# Substitutions in a minibinder against an archaeal nucleotidyltransferase domain-containing protein

The starting design was a 91-residue minibinder that laid its first and third helices against a helical face of an archaeal nucleotidyltransferase domain-containing protein.

Target sequence: MASGYTCCFFHGANFFYRLQCRFFLVVALGDVDVVSECLRSIDGVEFAIWFGSSCRGRMHKFSDLDVGVYVSRDLSVRELMDKIPFLERLVDLKILNNAPPLFRLRVLREGKILFAKDESVLKRFIYETLVEALEYKETYERILKRFSERVLHGV

Starting design: DDIEDDLEELRSLLRAILKLLFKKSGFDDDDASAADAADSVAIPFADAKDLLESLAEDDDDDDEEEEVLDFYKDFFDVIIDFFEFISDDNQ

Computed backbone of the complex, before any changes:
């Protein structure tokens, strides 16, 4: 019944493992597992990350499922959503390939890896996110400093 | 600005760590470089951790300063997870 699922949250780094602890998986996975299995089956979806408030712990009846995907083919959110079966929960898919770097960093910090078909692709995504987020943060802080100096210009 | 100078130093340390992790990741198929990077990353890790802790110990309860430091704390956590990920994959 629950094939290919992972136990994510108790292991810190949130990389998936094969576990036989059915109790945690039954409580945690429901609709997320359906979405994960579906996305894994699509050629060109390289990895998926479950994130957002539903991932951080408290899921109520109509909490959205926020899922980020990384694609290796020209796939749109619409094409991906057409392949996901009907769920009572709303699924909010984001394609991570060109998402803003601070958003990508947040997904990595808060999220759980659902699957990764090629770990090298995931490693490169994480590395590039870290580089880009640091560059963005430095640039943003430099702009704020210049703005603050212009406000104090007359003194 | 003393905090801006400390942030620039922290960013420099984080960039040094990222360079070493790039080499350890083996993206360029250079296994000798990956082994050397694993041994040399400990010093900038320790320096960055000490600097971040020092900045957090300053007793200014400015919410804007805390939000800036939260970025670097979260960033550092992702770096640690990444280091563990690439280290487990070196088998």
């Amino acid at each position: 019944m629950a094939s290919g699922y992972t136990c994510c949250f108790f292991h810190g780094a949130n990389f998936f493992y094969r576990l036989q602890c059915r109790f945690f998986l039954v409580v945690a996975l429901g609709d997320v597992d359906v979405v994960s299995e579906c996305l894994r089956s699509i050629d060109g979806v390289e990895f998926a990350i479950w994130f957002g408030s539903s991932c951080r712990g408290r899921m109520h009846k109509f909490s959205d499922l926020d899922v980020g995907v990384y694609v290796s083919r020209d796939l749109s959110v619409r094409e991906l959503m057409d392949k996901i079966p009907f769920l009572e929960r709303l699924v909010d898919l984001k394609i991570l390939n060109n998402a803003p770097p601070l958003f990508r960093l947040r997904v990595l910090r808060e999220g759980k890896i659902l699957f990764a078909k090629d770990e090298s692709v995931l490693k490169r995504f994480i590395y590039e996110t870290l580089v880009e987020a640091l560059e963005y943060k430095e640039t943003y802080e430099r702009i704020l400093k210049r703005f603050s100096e212009r406000v104090l210009h007359g003194v | 600005d003393d905090i801006e100078d400390d942030l620039e130093e922290l960013r420099s340390l984080l960039r040094a760590i990222l360079k070493l992790l790039f080499k350890k990741s083996g993206f360029d198929d250079d296994d000798a470089s990956a082994a050397d990077a694993a041994d040399s990353v400990a010093i900038p890790f320790a320096d960055a951790k000490d600097l971040l802790e020092s900045l957090a110990e300053d007793d200014d309860d400015d919410d804007e300063e805390e939000e800036v430091l939260d970025f670097y704390k979260d960033f550092f956590d992702v770096i640690i997870d990444f280091f563990e990920f690439i280290s487990d994959d070196n088998q």

The binder's Leu14, Leu18, Phe71, Phe75, Val78 and Phe82 covered a hydrophobic strip that included the target's Leu105, Leu130 and Leu134, while Phe22 and Phe27 met the target's Tyr127. Around the rim, binder arginines paired with the target's Glu138 and Glu141, and binder aspartates with its Arg109 and Lys123.

All structures and binding changes here were computed, not measured in the lab. Each candidate was built on, and compared with, the best design so far, called the working design.

## Phe85Met

Phe85Met was predicted to be neutral, leaving the working design unchanged. In helix 3, methionine kept the ring's contacts with the target's Leu122, Lys123 and Ile126 but lost Glu119, and binder Phe82 left the target's Leu130. A flexible hydrophobic chain apparently sufficed here.

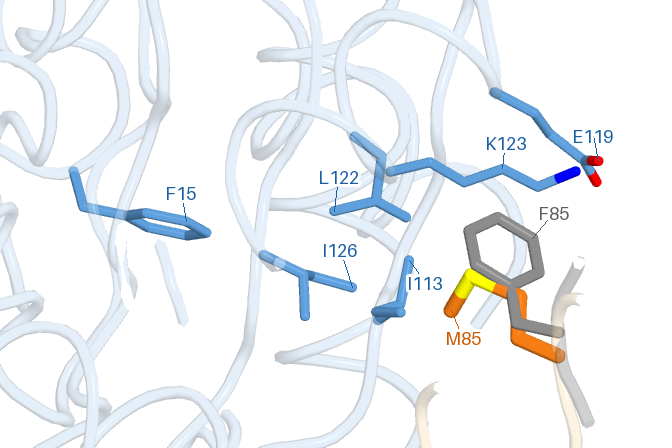
Phe85Met, with the old side chain gray, the new one orange and target residues, including Leu122, Lys123 and Ile126, blue. These views use one predicted model apiece and draw its polar contacts as dashes; the discussion ignores those that don't recur across predictions.

## Phe75Arg + Ile79Val

This pair was predicted to weaken binding severely, and no reliable pose emerged. Both helix 3 residues had touched the target's Leu130, with Phe75 also reaching Leu105 and Leu134. Burying a charge among leucines was the likelier problem, though this candidate could not separate the substitutions.

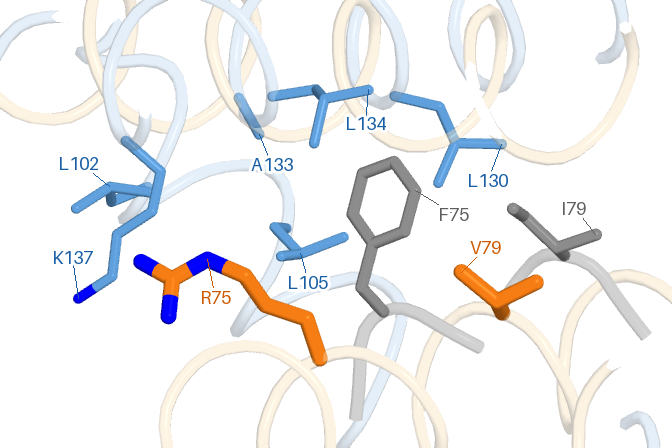
Phe75Arg + Ile79Val, overlaid on the earlier pose near target Leu105, Leu130 and Leu134.

## Arg11Met + Arg15Ile

Arg11Met + Arg15Ile made a far poorer predicted binder. Both helix 1 positions still touched the target's Leu134, but their salt bridges to Glu141 and Glu138, respectively, disappeared and the pose shifted. This acidic patch seemed to need at least some positive charge opposite it.

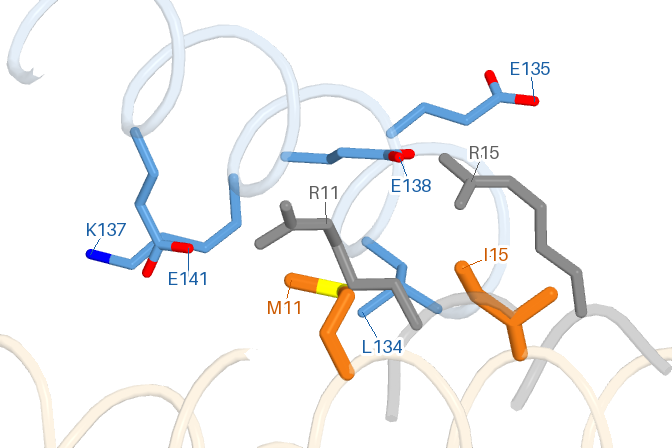
Arg11Met + Arg15Ile beside target Leu134, Glu138 and Glu141.

## Asp81Glu

Asp81Glu left predicted binding about the same and was not kept. The helix 3 aspartate had grazed the target's Phe15, and the longer glutamate merely grazed Leu108, suggesting a peripheral position.

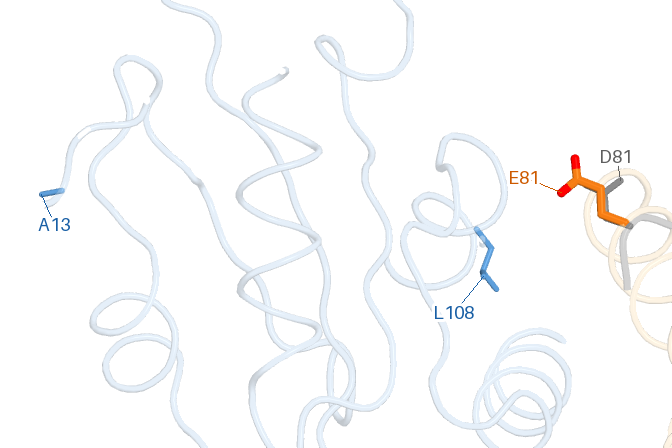
Asp81Glu near target Ala13 and Leu108.

## Phe22Thr + Phe85Leu

Together these were predicted to be harmful. Threonine in helix 1 still met the target's Tyr127, while leucine kept Leu122 and Lys123 but lost Glu119 and Ile126. Either smaller side chain could have thinned the packing.

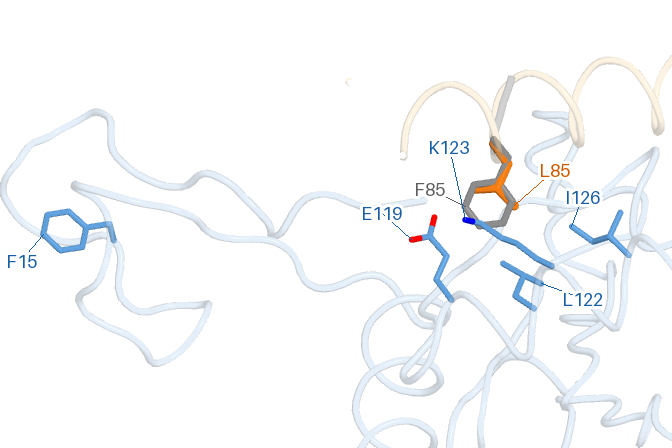
Phe85Leu against target Glu119, Leu122, Lys123 and Ile126.

## Phe71Leu

Phe71Leu was predicted to destabilize the complex. The helix 3 ring had nestled among the target's Leu102, Leu105, Ala133 and Lys137, whereas leucine only brushed the first two. The pose moved and binder Phe75 picked up Ala133, but leucine seemed too small for the site.

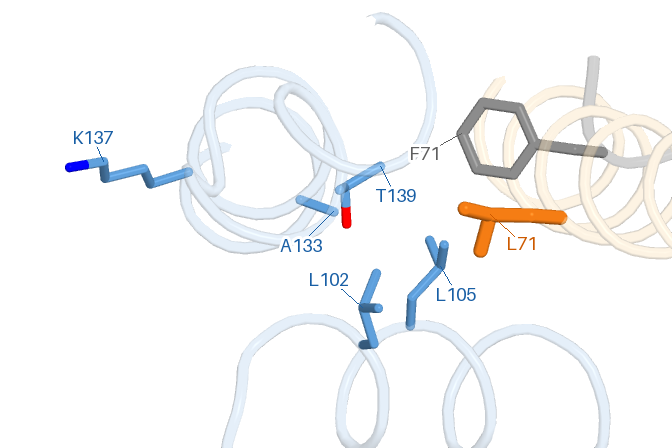
Phe71Leu among target Leu102, Leu105, Ala133 and Lys137.

## Tyr72Ile

The predicted effect of Tyr72Ile was strongly deleterious, with the binder's placement left uncertain. Tyrosine had hydrogen-bonded from helix 3 to the target's Glu141, which isoleucine's side chain cannot do. Losing the ring's bulk may also have mattered.

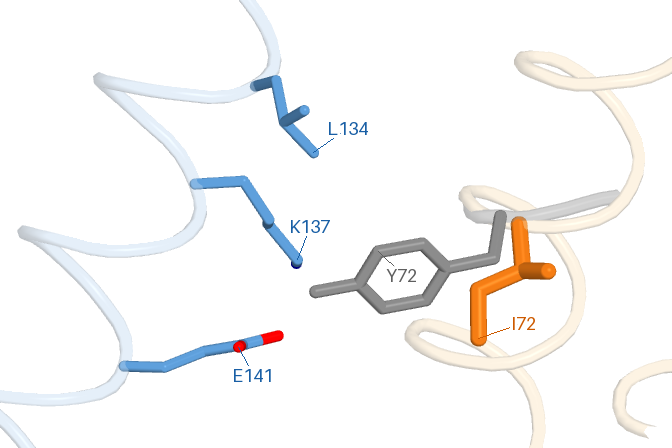
Tyr72Ile, overlaid on the earlier pose near target Leu134, Lys137 and Glu141.

## Ile79Thr

Ile79Thr was predicted to strengthen binding, and this candidate became the working design. Isoleucine had rested on the target's Leu130, which threonine scarcely reached, and the pose shifted. A smaller residue may have let helix 3 settle differently, but the contacts alone did not explain the gain.

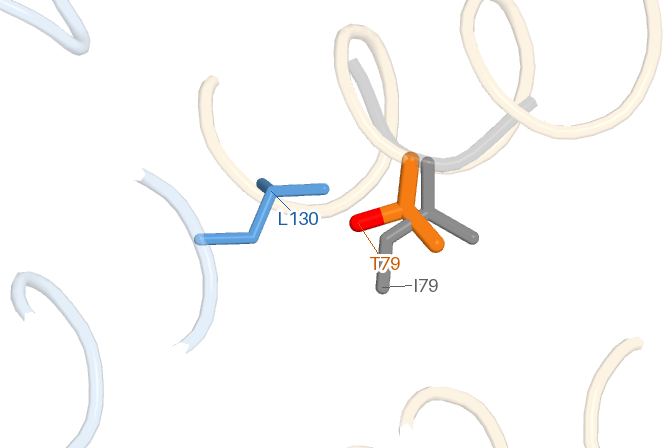
Ile79Thr beside target Leu130.

## Phe22Met

Phe22Met gave a poorer predicted binder. Methionine still lay against the target's Tyr127, so the difference may have come from the quality of the packing, with a flat ring suiting the tyrosine better than a flexible chain.

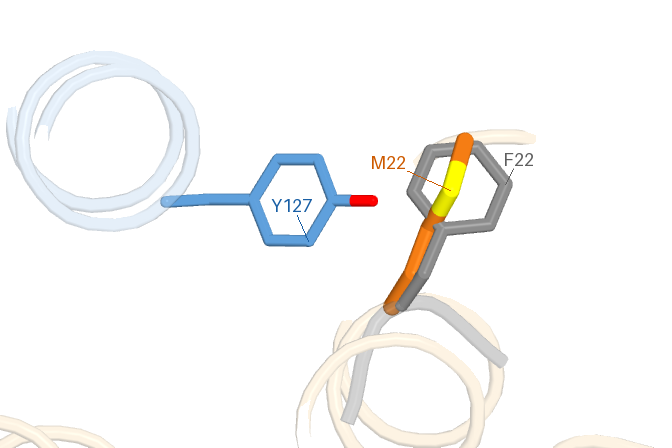
Phe22Met against target Tyr127.

## Phe75Lys

Phe75Lys was predicted to be very harmful, yielding no trustworthy pose. Phenylalanine had covered the target's Leu105, Leu130 and Leu134, where a lysine would presumably have to shed water without gaining a charged partner.

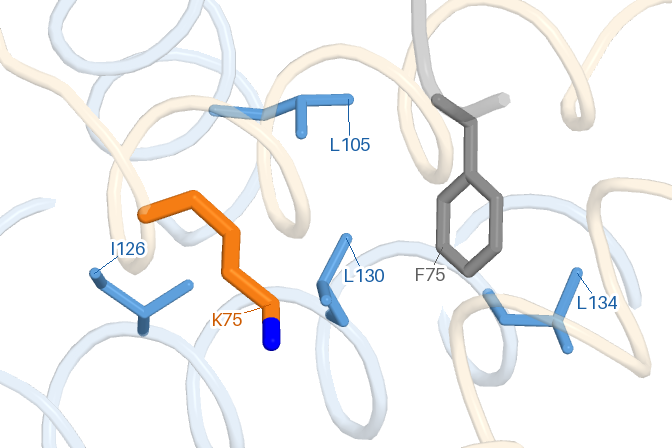
Phe75Lys, overlaid on the earlier pose near target Leu105, Leu130 and Leu134.

## Phe27Tyr

With Phe27Tyr, predicted binding weakened. This loop phenylalanine had leaned on the target's Lys123, Arg124 and Tyr127, but tyrosine made no lasting contact. The added hydroxyl may have fitted poorly or drawn the ring toward water.

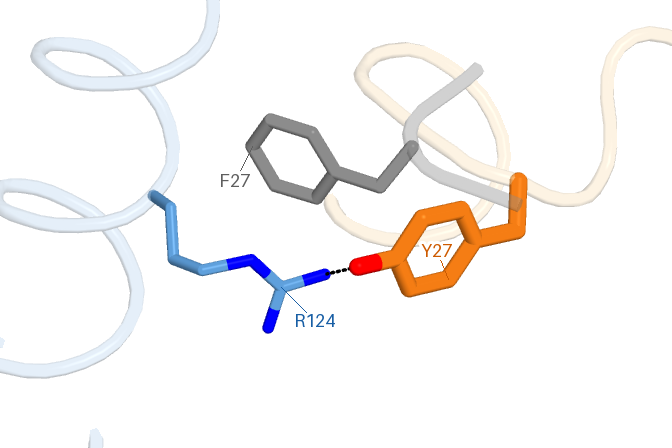
Phe27Tyr near target Arg124, with the old binder overlaid on the new pose.

## Phe45Leu

Phe45Leu was predicted to be harmless but brought no gain. Although the pose shifted, neither side chain at this helix 2 position consistently touched the target.

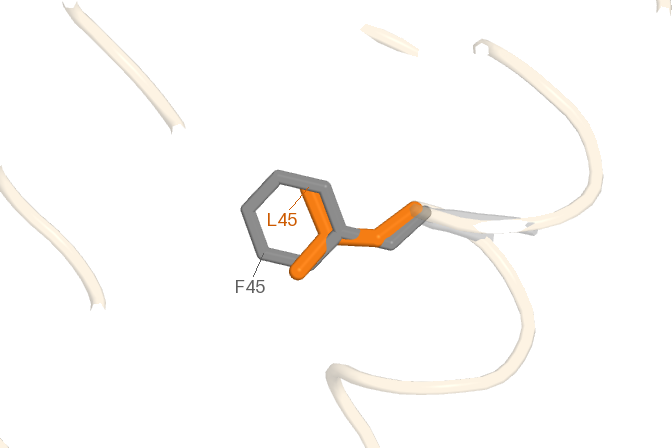
Phe45Leu, with the old binder overlaid on the new pose and no target residue close enough to draw.

## Asp5Ala

Asp5Ala was predicted to be neutral, so the working design stood. Early in helix 1, neither aspartate nor alanine engaged the target, so the lost charge probably mattered little.

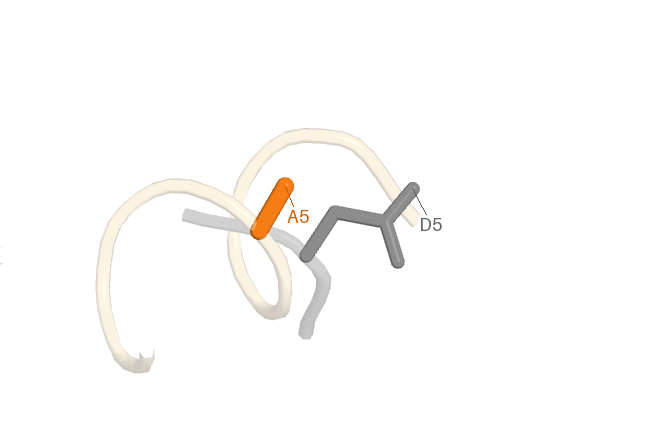
Asp5Ala, with no target residue close enough to draw.

## Phe22Tyr + Lys24Ala

This pair was predicted to be beneficial and joined Ile79Thr in the working design. Tyrosine preserved the aromatic contact with the target's Tyr127, while position 24 had no stable target contact before or after. The hydroxyl might have suited the rim, or alanine might have steadied helix 1, but neither was tested alone.

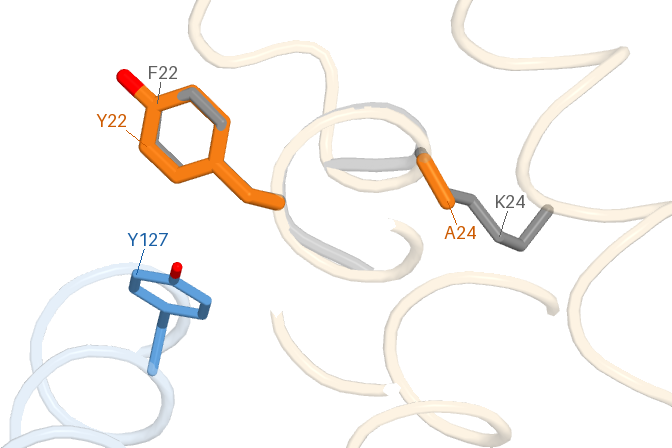
Phe22Tyr + Lys24Ala near target Tyr127, with the old binder overlaid on the new pose.

## Leu14Lys + Phe27Tyr

These substitutions were predicted to destabilize the complex greatly, leaving no dependable pose. Leu14 in helix 1 had covered the target's Leu134, and Phe27 its Lys123, Arg124 and Tyr127. Phe27Tyr alone had been less damaging in the previous working design, suggesting an added cost from putting a charge against Leu134.

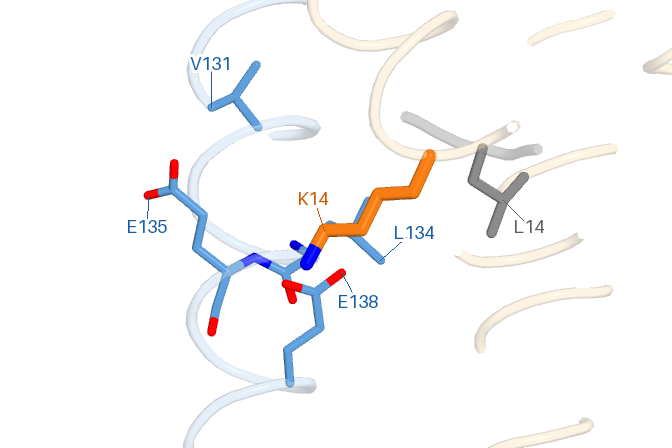
Leu14Lys, overlaid on the earlier pose near target Val131, Leu134 and Glu138.

## Phe27Glu + Phe75Ile

Phe27Glu + Phe75Ile was a poorer predicted binder. Glutamate gave up the loop's contacts with the target's Lys123, Arg124 and Tyr127, while isoleucine kept Leu130 and Leu134 and added Leu105. Elsewhere, binder Glu4 gained a salt bridge to the target's Lys145, but binder Leu18 and Phe82 lost some hydrophobic packing. The detached loop residue was a plausible cause, though isoleucine may have contributed.

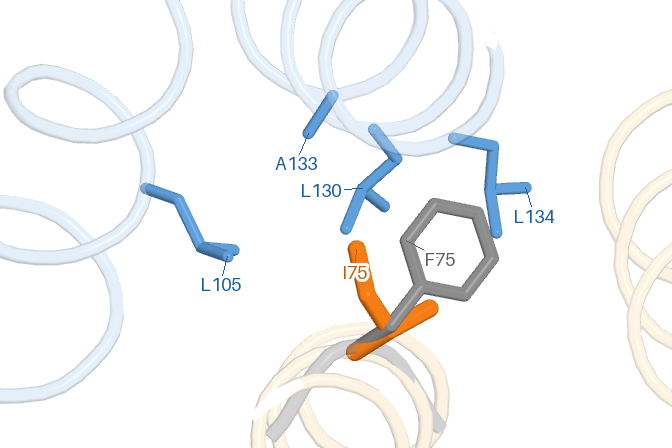
Phe75Ile among target Leu105, Leu130 and Leu134.

## Phe75Arg

On its own, Phe75Arg was predicted to weaken binding drastically, and the binder could not be placed with confidence. The ring had sat on the target's Leu130 and Leu134. As with lysine, this greasy surface apparently could not accommodate a positive charge.

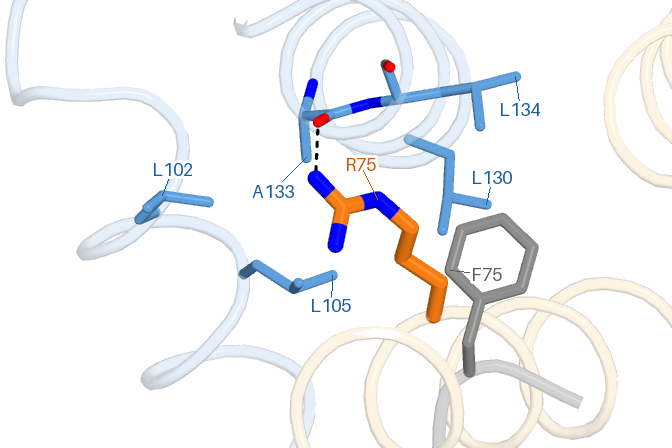
Phe75Arg, overlaid on the earlier pose near target Leu105, Leu130 and Leu134.

## Arg15Lys + Phe85Met

This combination was predicted to be neutral and was not carried forward. Lysine preserved the salt bridge to the target's Glu138, and methionine again held Leu122, Lys123 and Ile126 while losing Glu119. Each retained the essential chemistry of its position, which probably explained the tolerance.

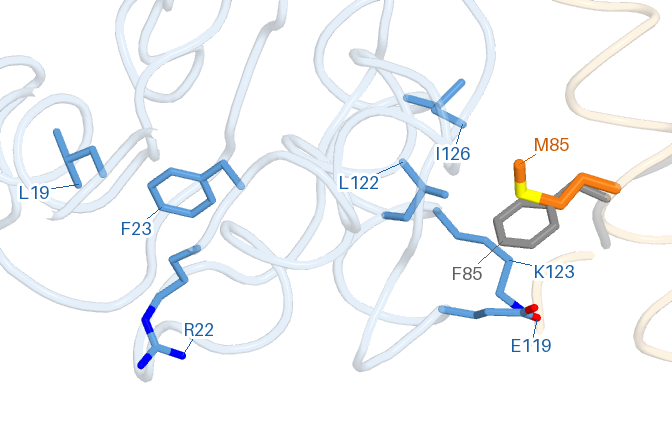
Phe85Met beside target Leu122, Lys123 and Ile126.

## The final design

The best design combined Phe22Tyr + Lys24Ala + Ile79Thr. It was a better predicted binder than the start, with a confidently modelled interface.

Final sequence: DDIEDDLEELRSLLRAILKLLYKASGFDDDDASAADAADSVAIPFADAKDLLESLAEDDDDDDEEEEVLDFYKDFFDVTIDFFEFISDDNQ

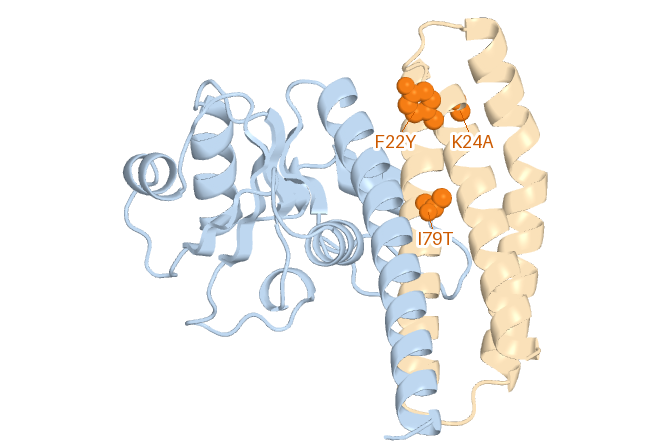
The final complex, with the target pale blue, the binder pale orange and the substituted side chains as orange spheres.

## What this target wants from a binder

The predictions favored hydrophobic cover over the target's Leu105, Leu130 and Leu134, supplied by binder Leu14, Leu18, Phe71, Phe75, Val78 and Phe82. Position 71 preferred phenylalanine to leucine, while position 79 did better with the smaller threonine than with isoleucine.

Near the target's Tyr127, they favored an aromatic ring at binder position 22 and phenylalanine specifically at 27. Position 85 accepted phenylalanine or methionine. At the target's Glu138 and Glu141, they favored Tyr72 as a hydrogen-bond donor and positive charge at 11 and 15, where lysine appeared adequate at 15. Binder Asp74, Asp77 and Asp89 kept salt bridges to the target's Arg109 and Lys123, but were never varied.

The changes to avoid, by these predictions, were positive charge at binder position 75 and probably 14, replacing Tyr72 with an aliphatic residue, and removing both helix 1 salt bridges at once.